# Nanobody replacements at the surface of an Acinetobacter SinR family protein

The target is a SinR family protein from Acinetobacter, possibly a single domain of it.

Target sequence: MAVYSISYDLYKEGQSYEALIKELKSFDSWCHLMKSYWLISTPKSADEIYEKLNKHLDKNDHVLVLQASKDFRGWLSLKGCDWIQEHI

Starting nanobody (VHH) sequence: QVQLQESGGGLVQAGGSLRLSCAASGQTYRVNVMGWFRQAPGKEREFVALIDSLDDDIYYADSVQGRFTISRDNAETTVYLQMNSLKPEDTAVYYCAADAVLDEDLLDSFDYWGQGTQVTVSS

Predicted complex (target, then binder):
Amino acid sequence: MAVYSISYDLYKEGQSYEALIKELKSFDSWCHLMKSYWLISTPKSADEIYEKLNKHLDKNDHVLVLQASKDFRGWLSLKGCDWIQEHI
Amino acid sequence: QVQLQESGGGLVQAGGSLRLSCAASGQTYRVNVMGWFRQAPGKEREFVALIDSLDDDIYYADSVQGRFTISRDNAETTVYLQMNSLKPEDTAVYYCAADAVLDEDLLDSFDYWGQGTQVTVSS
Repeated sequence: MAVYSISYDLYKEGQSYEALIKELKSFDSWCHLMKSYWLISTPKSADEIYEKLNKHLDKNDHVLVLQASKDFRGWLSLKGCDWIQEHI
Repeated sequence: QVQLQESGGGLVQAGGSLRLSCAASGQTYRVNVMGWFRQAPGKEREFVALIDSLDDDIYYADSVQGRFTISRDNAETTVYLQMNSLKPEDTAVYYCAADAVLDEDLLDSFDYWGQGTQVTVSS
């Protein structure tokens, strides 16, 4: 199991955005921290995660999947901090 | 701190409709999840509906699906519950609840709660 951060910048919203959100919520453990920033916990690789997300995106959209490490710092809600500490 | 104030409760006949409102005040910019729970006398508090303002995703309890509609205003400081086709078993105190973020544990403890508003559905 590893924690991944997922960031995206979508050129347009609509049904493609709705499908992306549904895909993100299909992972067993997830937290929607900010508008376009999620954390997930999964045994999948970054490449496998990307492939699941990319089928909902077009060429104008940007997405990054980056494995999180235990060395984090931020100004977050307590619930967001608790999720990170529980899964990372 | 976030304060939640419910309104719109009352007495209604079975088959009728009622609209609840919940206004949030204080540090509302840190609250992205709002929803409704209810508690009937002698029962545990149960989930009714929630909305995540970050993605506009909405969840309903099975017992209210198709009859109740949750929504929010554009400023995302007020959440509404439109209750249609009301039944006597919908009689409860309805509580507004709010949280900072949503995770996979949708029905986990919420950080902020209102004082509740009574809904009574007569036969």

The site centres on a target strand running from S29 to M34, flanked by helices that carry I21, K25, K79 and W83. The starting nanobody meets it mainly through CDR2 and CDR3, with CDR3 residues L102 and E104 forming backbone hydrogen bonds to the strand. Numbering is sequential along each chain and follows no antibody scheme.

All structures and changes in binding come from computation, not measurement. Each round modifies the working design, the best so far, and is compared with it. Replacements are always in the nanobody.

## 1. L54H + D103V

L54H + D103V underperforms the starting design in silico and is discarded. L54 in CDR2 packs against target H32, M34 and K35, and D103 in CDR3 against target C31 and W83. Histidine may suit the methionine contact less well than leucine, but the variant has no reliable pose to check.

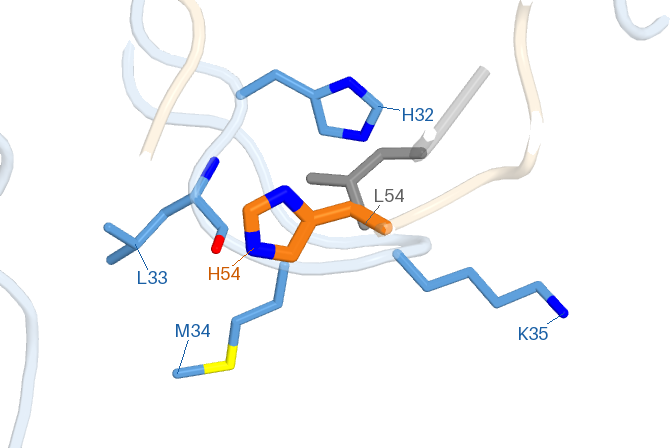
L54H beside target H32, M34 and K35, with the old side chain gray, the new one orange and target residues blue. In every panel, a dashed line is a polar contact in that particular model; only those that persist from model to model count as bonds in the text.

## 2. D52Q + Y59F

D52Q + Y59F is predicted to be harmful and is not kept. In CDR2, D52 only grazes target H32, while Y59 hydrogen-bonds to target K25. Phenylalanine lacks the hydroxyl for that bond, a plausible cost, although the new contacts cannot be modelled with confidence.

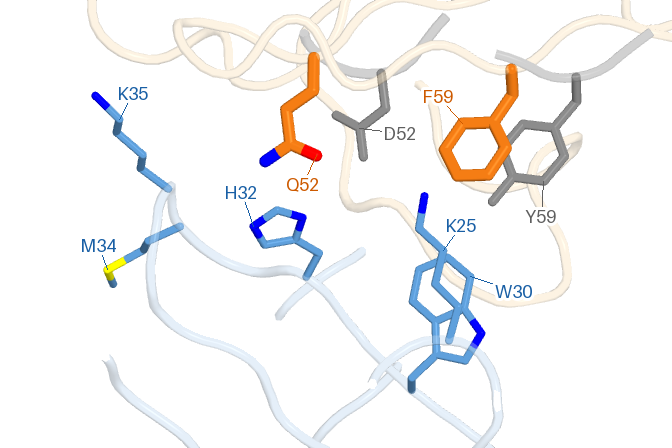
D52Q + Y59F with target K25, W30 and H32.

## 3. R30S + A100D

R30S + A100D scores level with the working design, which stays unchanged. Shortening R30 in CDR1 removes its packing on target W75. In CDR3, A100 scarcely reaches target S77, whereas D100 hydrogen-bonds to it and to the backbone of target L78 and K79. Gain and loss may cancel, or both may matter little.

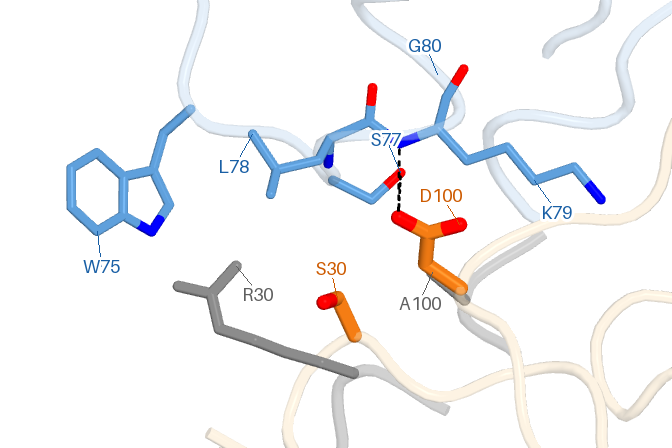
R30S + A100D with target W75, S77, L78 and K79.

## 4. R30S + D103T

With R30S + D103T the modelled interface improves, and both replacements are carried forward. The target W75 contact is again lost, as is the salt bridge from nanobody D99 to target K79. T103 keeps the packing on target C31 and W83 and adds K79. Removing a charge beside these nonpolar side chains may help, though neither replacement is tested alone.

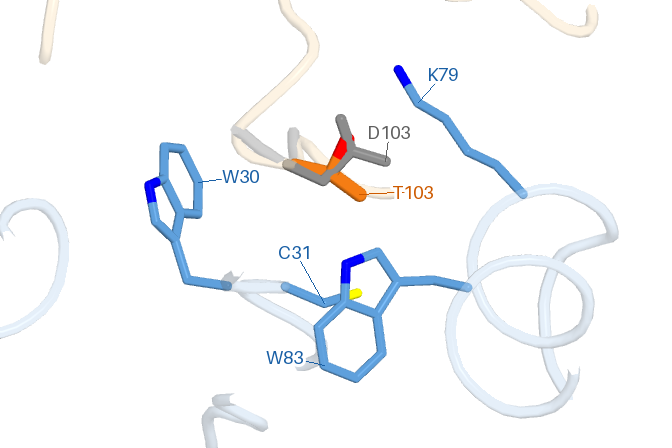
D103T among target C31, K79 and W83.

## 5. L102F + T103Y

L102F + T103Y outperforms the working design in silico and replaces it. F102 retains leucine's packing on target W30 and backbone bond to target H32, and also reaches target K25. Y103 touches the same residues as threonine. The larger rings plausibly cover the two tryptophans better.

Elsewhere, nanobody D52 and E104 gain hydrogen bonds to target H32 and S29 respectively, and the D99 salt bridge returns. Nanobody D55 loses its salt bridge to target K25.

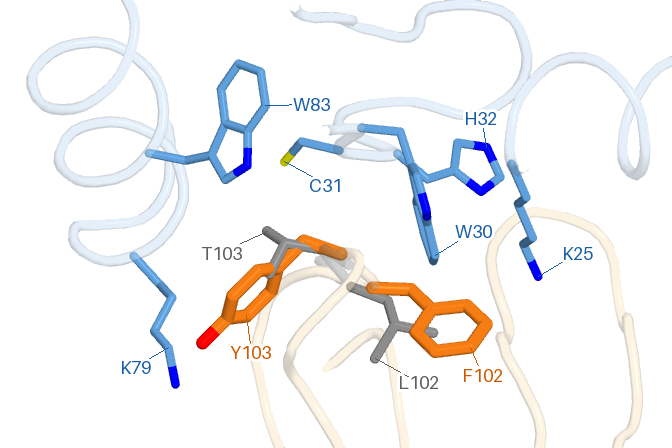
L102F + T103Y with target K25, W30, C31 and W83.

## 6. D55E + Y59R

D55E + Y59R scores far below the working design and is dropped. In CDR2, D55 hydrogen-bonds to target Y17 and packs on H32, while Y59 both bonds to and packs on target K25. No trustworthy pose emerges, but arginine may be repelled by that lysine, and glutamate may overreach aspartate's partners.

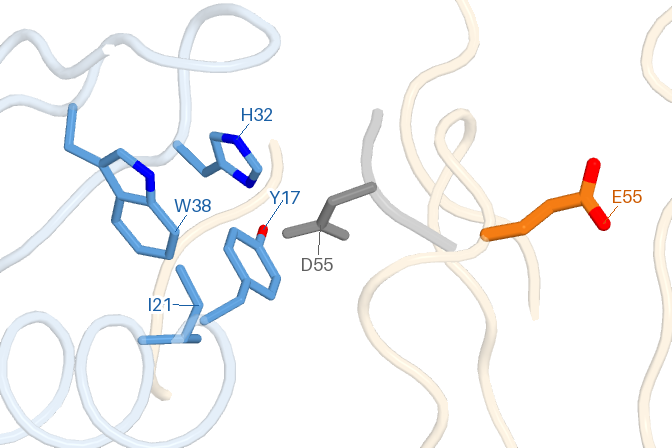
D55E, laid onto the earlier design's pose, with target Y17, I21 and H32.

## 7. D52Y + D99S

The modelled interface deteriorates sharply with D52Y + D99S, so neither is retained. D52 hydrogen-bonds to target H32, and D99 in CDR3 pairs with target K79. Serine cannot form that salt bridge, and tyrosine may crowd the histidine, though the variant's placement is uncertain.

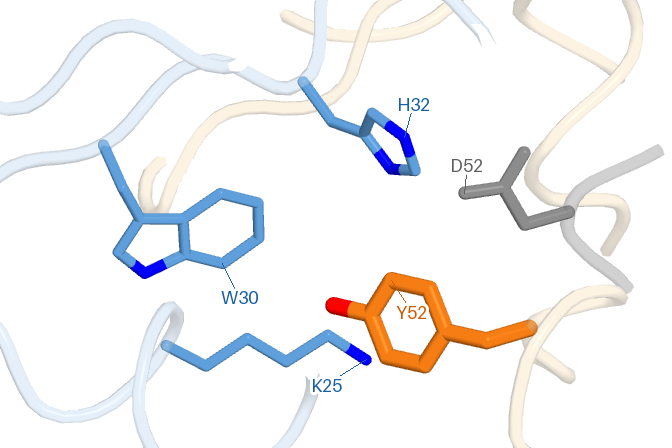
D52Y near target K25, W30 and H32.

## 8. L54D + Y103F

L54D + Y103F is predicted to be very harmful and is set aside. Aspartate puts a charge where leucine packs on target H32 and M34, while phenylalanine removes only the hydroxyl from the ring against target C31, K79 and W83. The first is chemically more drastic, but the two cannot be separated and no dependable pose is found.

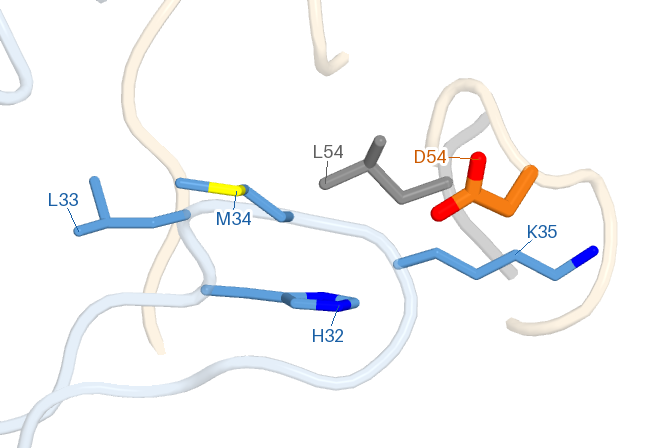
L54D, laid onto the earlier design's pose, beside target H32 and M34.

## 9. L54T + D99L

L54T + D99L underperforms by a wide margin in silico and is rejected. Threonine offers target H32 and M34 less nonpolar surface than leucine does, and L99 cannot balance the charge of target K79. Either could explain the result, as the modelled complex is too uncertain to inspect.

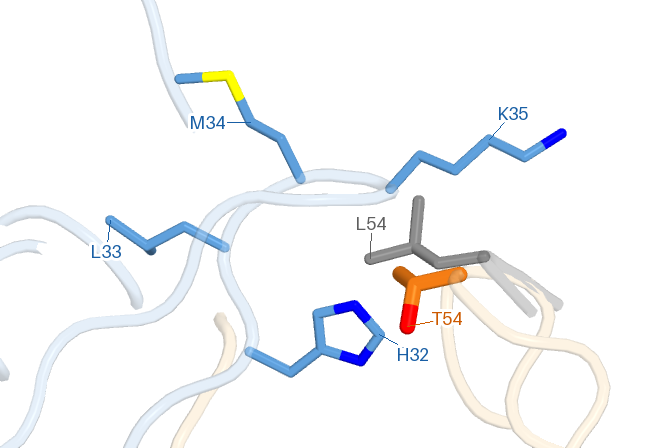
L54T, laid onto the earlier design's pose, beside target H32 and M34.

## 10. D57F + A100T

D57F + A100T scores above the working design and is adopted. In CDR2, position 57 exchanges a salt bridge with target K25 for packing on target I21, H32 and W38, a largely nonpolar patch suited to a phenyl ring. T100 rests on target S77, which alanine hardly reached.

Nanobody D55 also gains hydrogen bonds to target Y8 and H32 and a salt bridge to K35, while nanobody Y59 loses its hydrogen bond to target K25. The predicted benefit may come from any of these shifts.

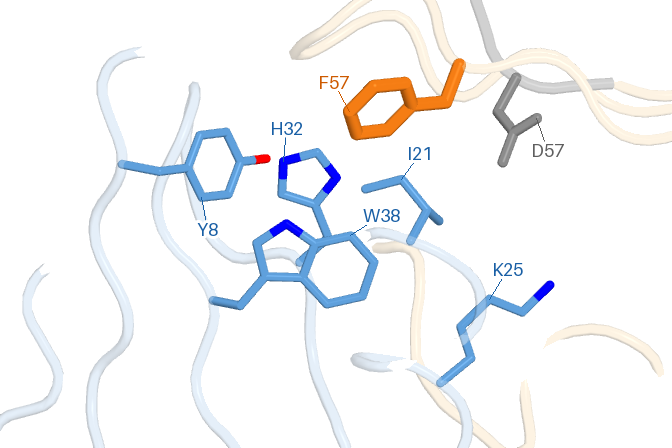
D57F with target I21, K25, H32 and W38.

## 11. D55S + D111T

D55S + D111T falls far below the working design in silico and goes no further. It removes two carboxylates that pair with target lysines: D55 with K35, and D111 in CDR3 with K79. Lost charge pairing is a plausible cause, although the variant cannot be placed reliably.

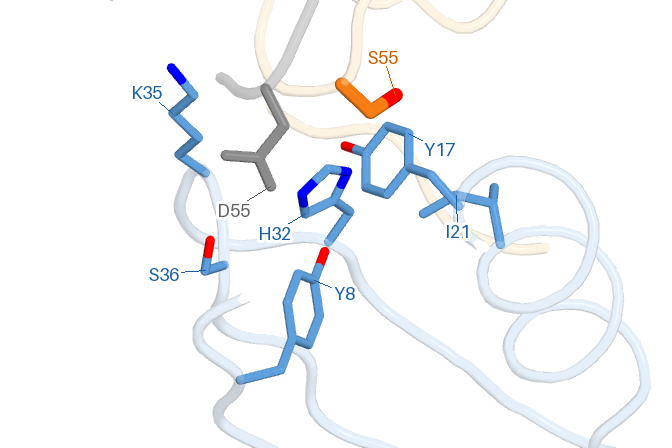
D55S with target Y8, H32, K35 and S36.

## 12. F57D + Y103G

F57D + Y103G is predicted to be strongly harmful and is discarded. One ring leaves target I21, H32 and W38, and the other leaves target C31 and W83. No convincing pose remains. Earlier designs accommodate D57, so the missing side chain at 103 is a reasonable suspect, though unproven.

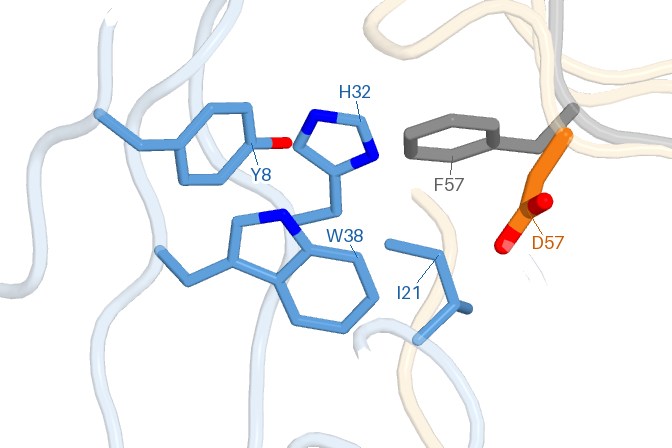
F57D, laid onto the earlier design's pose, with target I21, H32 and W38.

## 13. V101G + Y103H

Under V101G + Y103H the modelled interface deteriorates greatly, and the working design stands. V101 in CDR3 packs on target K79, and Y103 on target C31 and W83. Glycine removes packing and may loosen the loop, while histidine is smaller and more polar than tyrosine. The resulting contacts are unresolved.

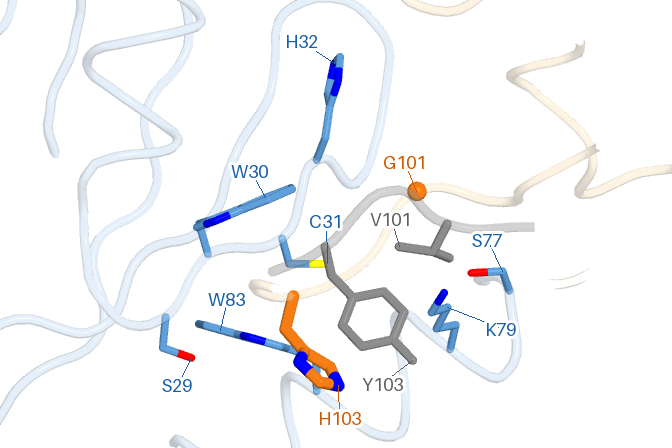
V101G + Y103H with target C31, K79 and W83.

## 14. F102L + Y103V

F102L + Y103V scores below the working design and is not kept. L102 holds target W30 and the backbone bond to H32 but no longer reaches K25, and V103 still touches target C31 and W83. Nanobody E104 loses its hydrogen bond to target W83. The smaller side chains probably cover this surface less fully.

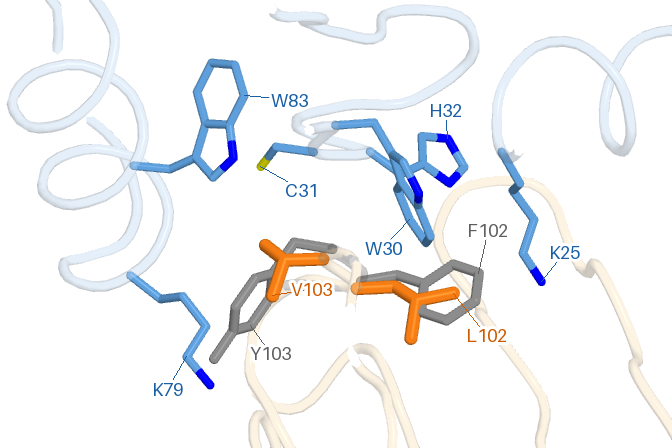
F102L + Y103V with target K25, W30, C31 and W83.

## 15. F102Y + Y103R

F102Y + Y103R is predicted to be harmless but no better, so it is not adopted. Y102 adds a hydrogen bond to target K25. R103 preserves packing on target C31 and W83, bonds to the K79 backbone and forms a salt bridge with target E86. Nanobody D55 loses its salt bridge to target K35. The cost of desolvating polar groups may offset the new bonds.

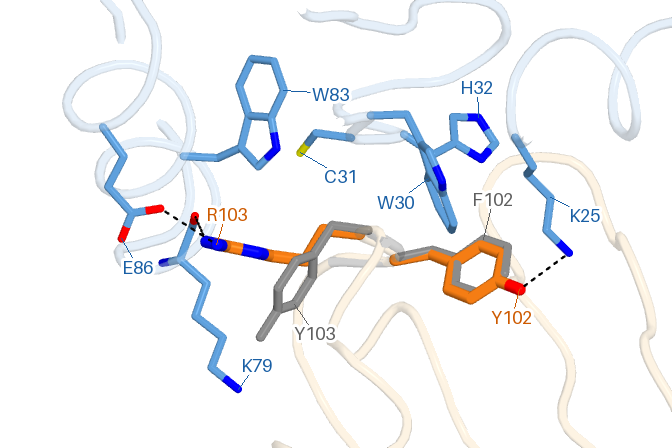
F102Y + Y103R with target K25, K79, W83 and E86.

## 16. V31I + S109E

V31I + S109E is predicted to be helpful and enters the working design. Position 31 in CDR1 has no lasting target contact before or after, and position 109 in CDR3 keeps its backbone hydrogen bond to target K79. Nanobody D55 loses its bonds to target K35 and S36, and F57 leaves target H32 and now lies on Y17, E18 and I21. These contacts do not explain the gain, though extra negative charge in the loop facing target K79 might contribute.

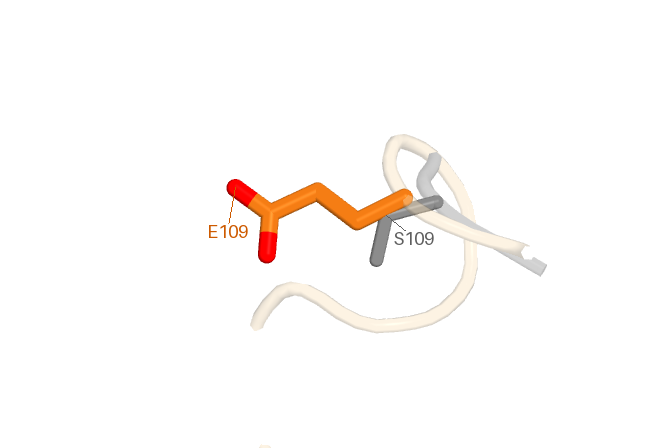
S109E, with no target residue close enough to be drawn.

## 17. F57H + Y103L

F57H + Y103L underperforms in silico and is dropped. H57 hydrogen-bonds to target E18 and keeps I21, but gives up phenylalanine's packing on Y17, to which nanobody D55 now bonds. L103 touches target C31, K79 and W83, as tyrosine does. The added hydrogen bonds apparently fail to compensate for smaller side chains.

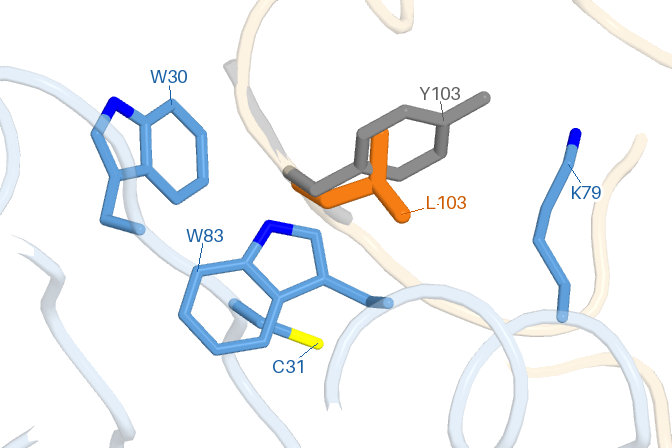
Y103L among target C31, K79 and W83.

## 18. D99Y + T100E

D99Y + T100E scores well below the working design, which is retained. Tyrosine removes the D99 salt bridge to target K79, and glutamate puts a longer, charged side chain where T100 rests on target S77. Crowding or lost charge pairing could be responsible, but no credible pose is available to tell.

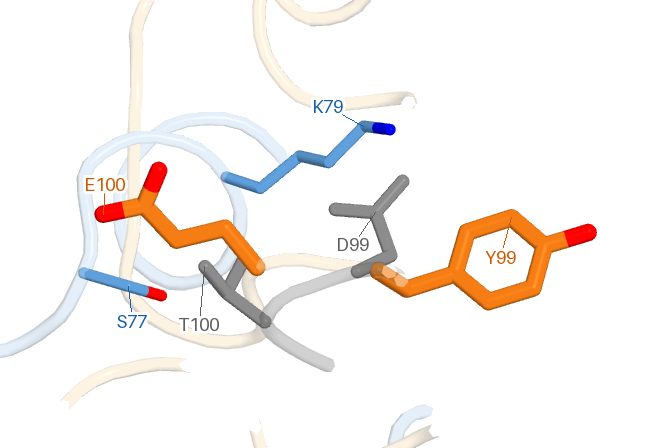
D99Y + T100E, laid onto the earlier design's pose, with target S77 and K79.

## 19. E104G + D111E

The modelled interface deteriorates severely with E104G + D111E, and the pair is rejected. E104 packs on target S29 and W30 and hydrogen-bonds to S29, W83 and the W30 backbone, whereas glycine keeps only the backbone-to-backbone bond. E111 touches target K79 without aspartate's salt bridge, and nanobody T100 leaves target S77. Both replacements thus remove polar anchors, which probably accounts for the decline.

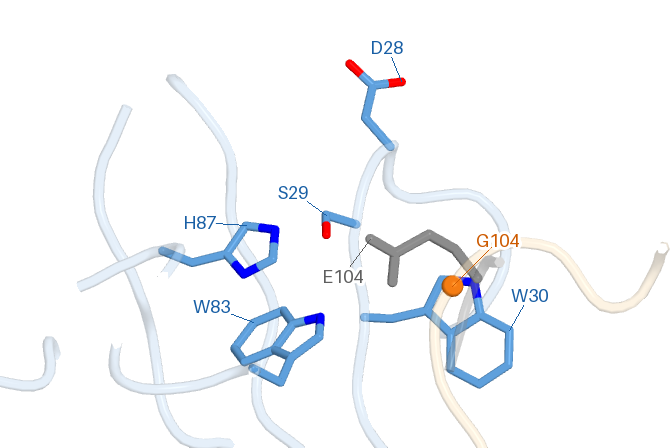
E104G with target S29, W30 and W83.

## The resulting design and what the target favors

The best design is that of round 16, carrying R30S + V31I + D57F + A100T + L102F + D103Y + S109E. It far outperforms the start in silico, and its interface is predicted with moderate confidence.

Final sequence: QVQLQESGGGLVQAGGSLRLSCAASGQTYSINVMGWFRQAPGKEREFVALIDSLDDFIYYADSVQGRFTISRDNAETTVYLQMNSLKPEDTAVYYCAADTVFYEDLLDEFDYWGQGTQVTVSS

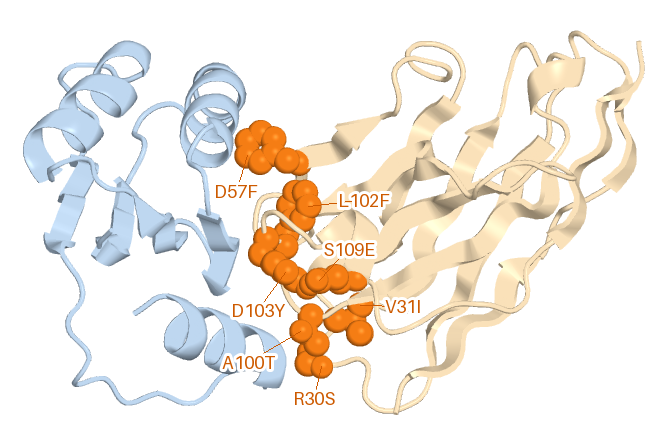
The final complex, with the target pale blue, the nanobody pale orange and side chains that differ from the start as orange spheres.

Because replacements come in pairs, preferences at single positions are inferences. The predictions favor a CDR3 that pairs its backbone with target W30 and H32 through positions 104 and 102. They favor an aromatic ring at 102 against target K25 and W30, a large side chain such as tyrosine or arginine at 103 against target C31 and W83, and glutamate at 104 bonding to target S29 and W83. Target K79 is best met by aspartates at 99 and 111, with V101 packing alongside.

In CDR2, the predictions favor leucine at 54 against target M34 and phenylalanine at 57 against target I21, with D52 and D55 beside target H32 and Y59 on target K25. They disfavor glycine at CDR3 contact positions, polar side chains at 54, a positive charge at 59 and loss of the aspartates around target K79. Extra hydrogen bonds alone do not reliably improve predicted binding.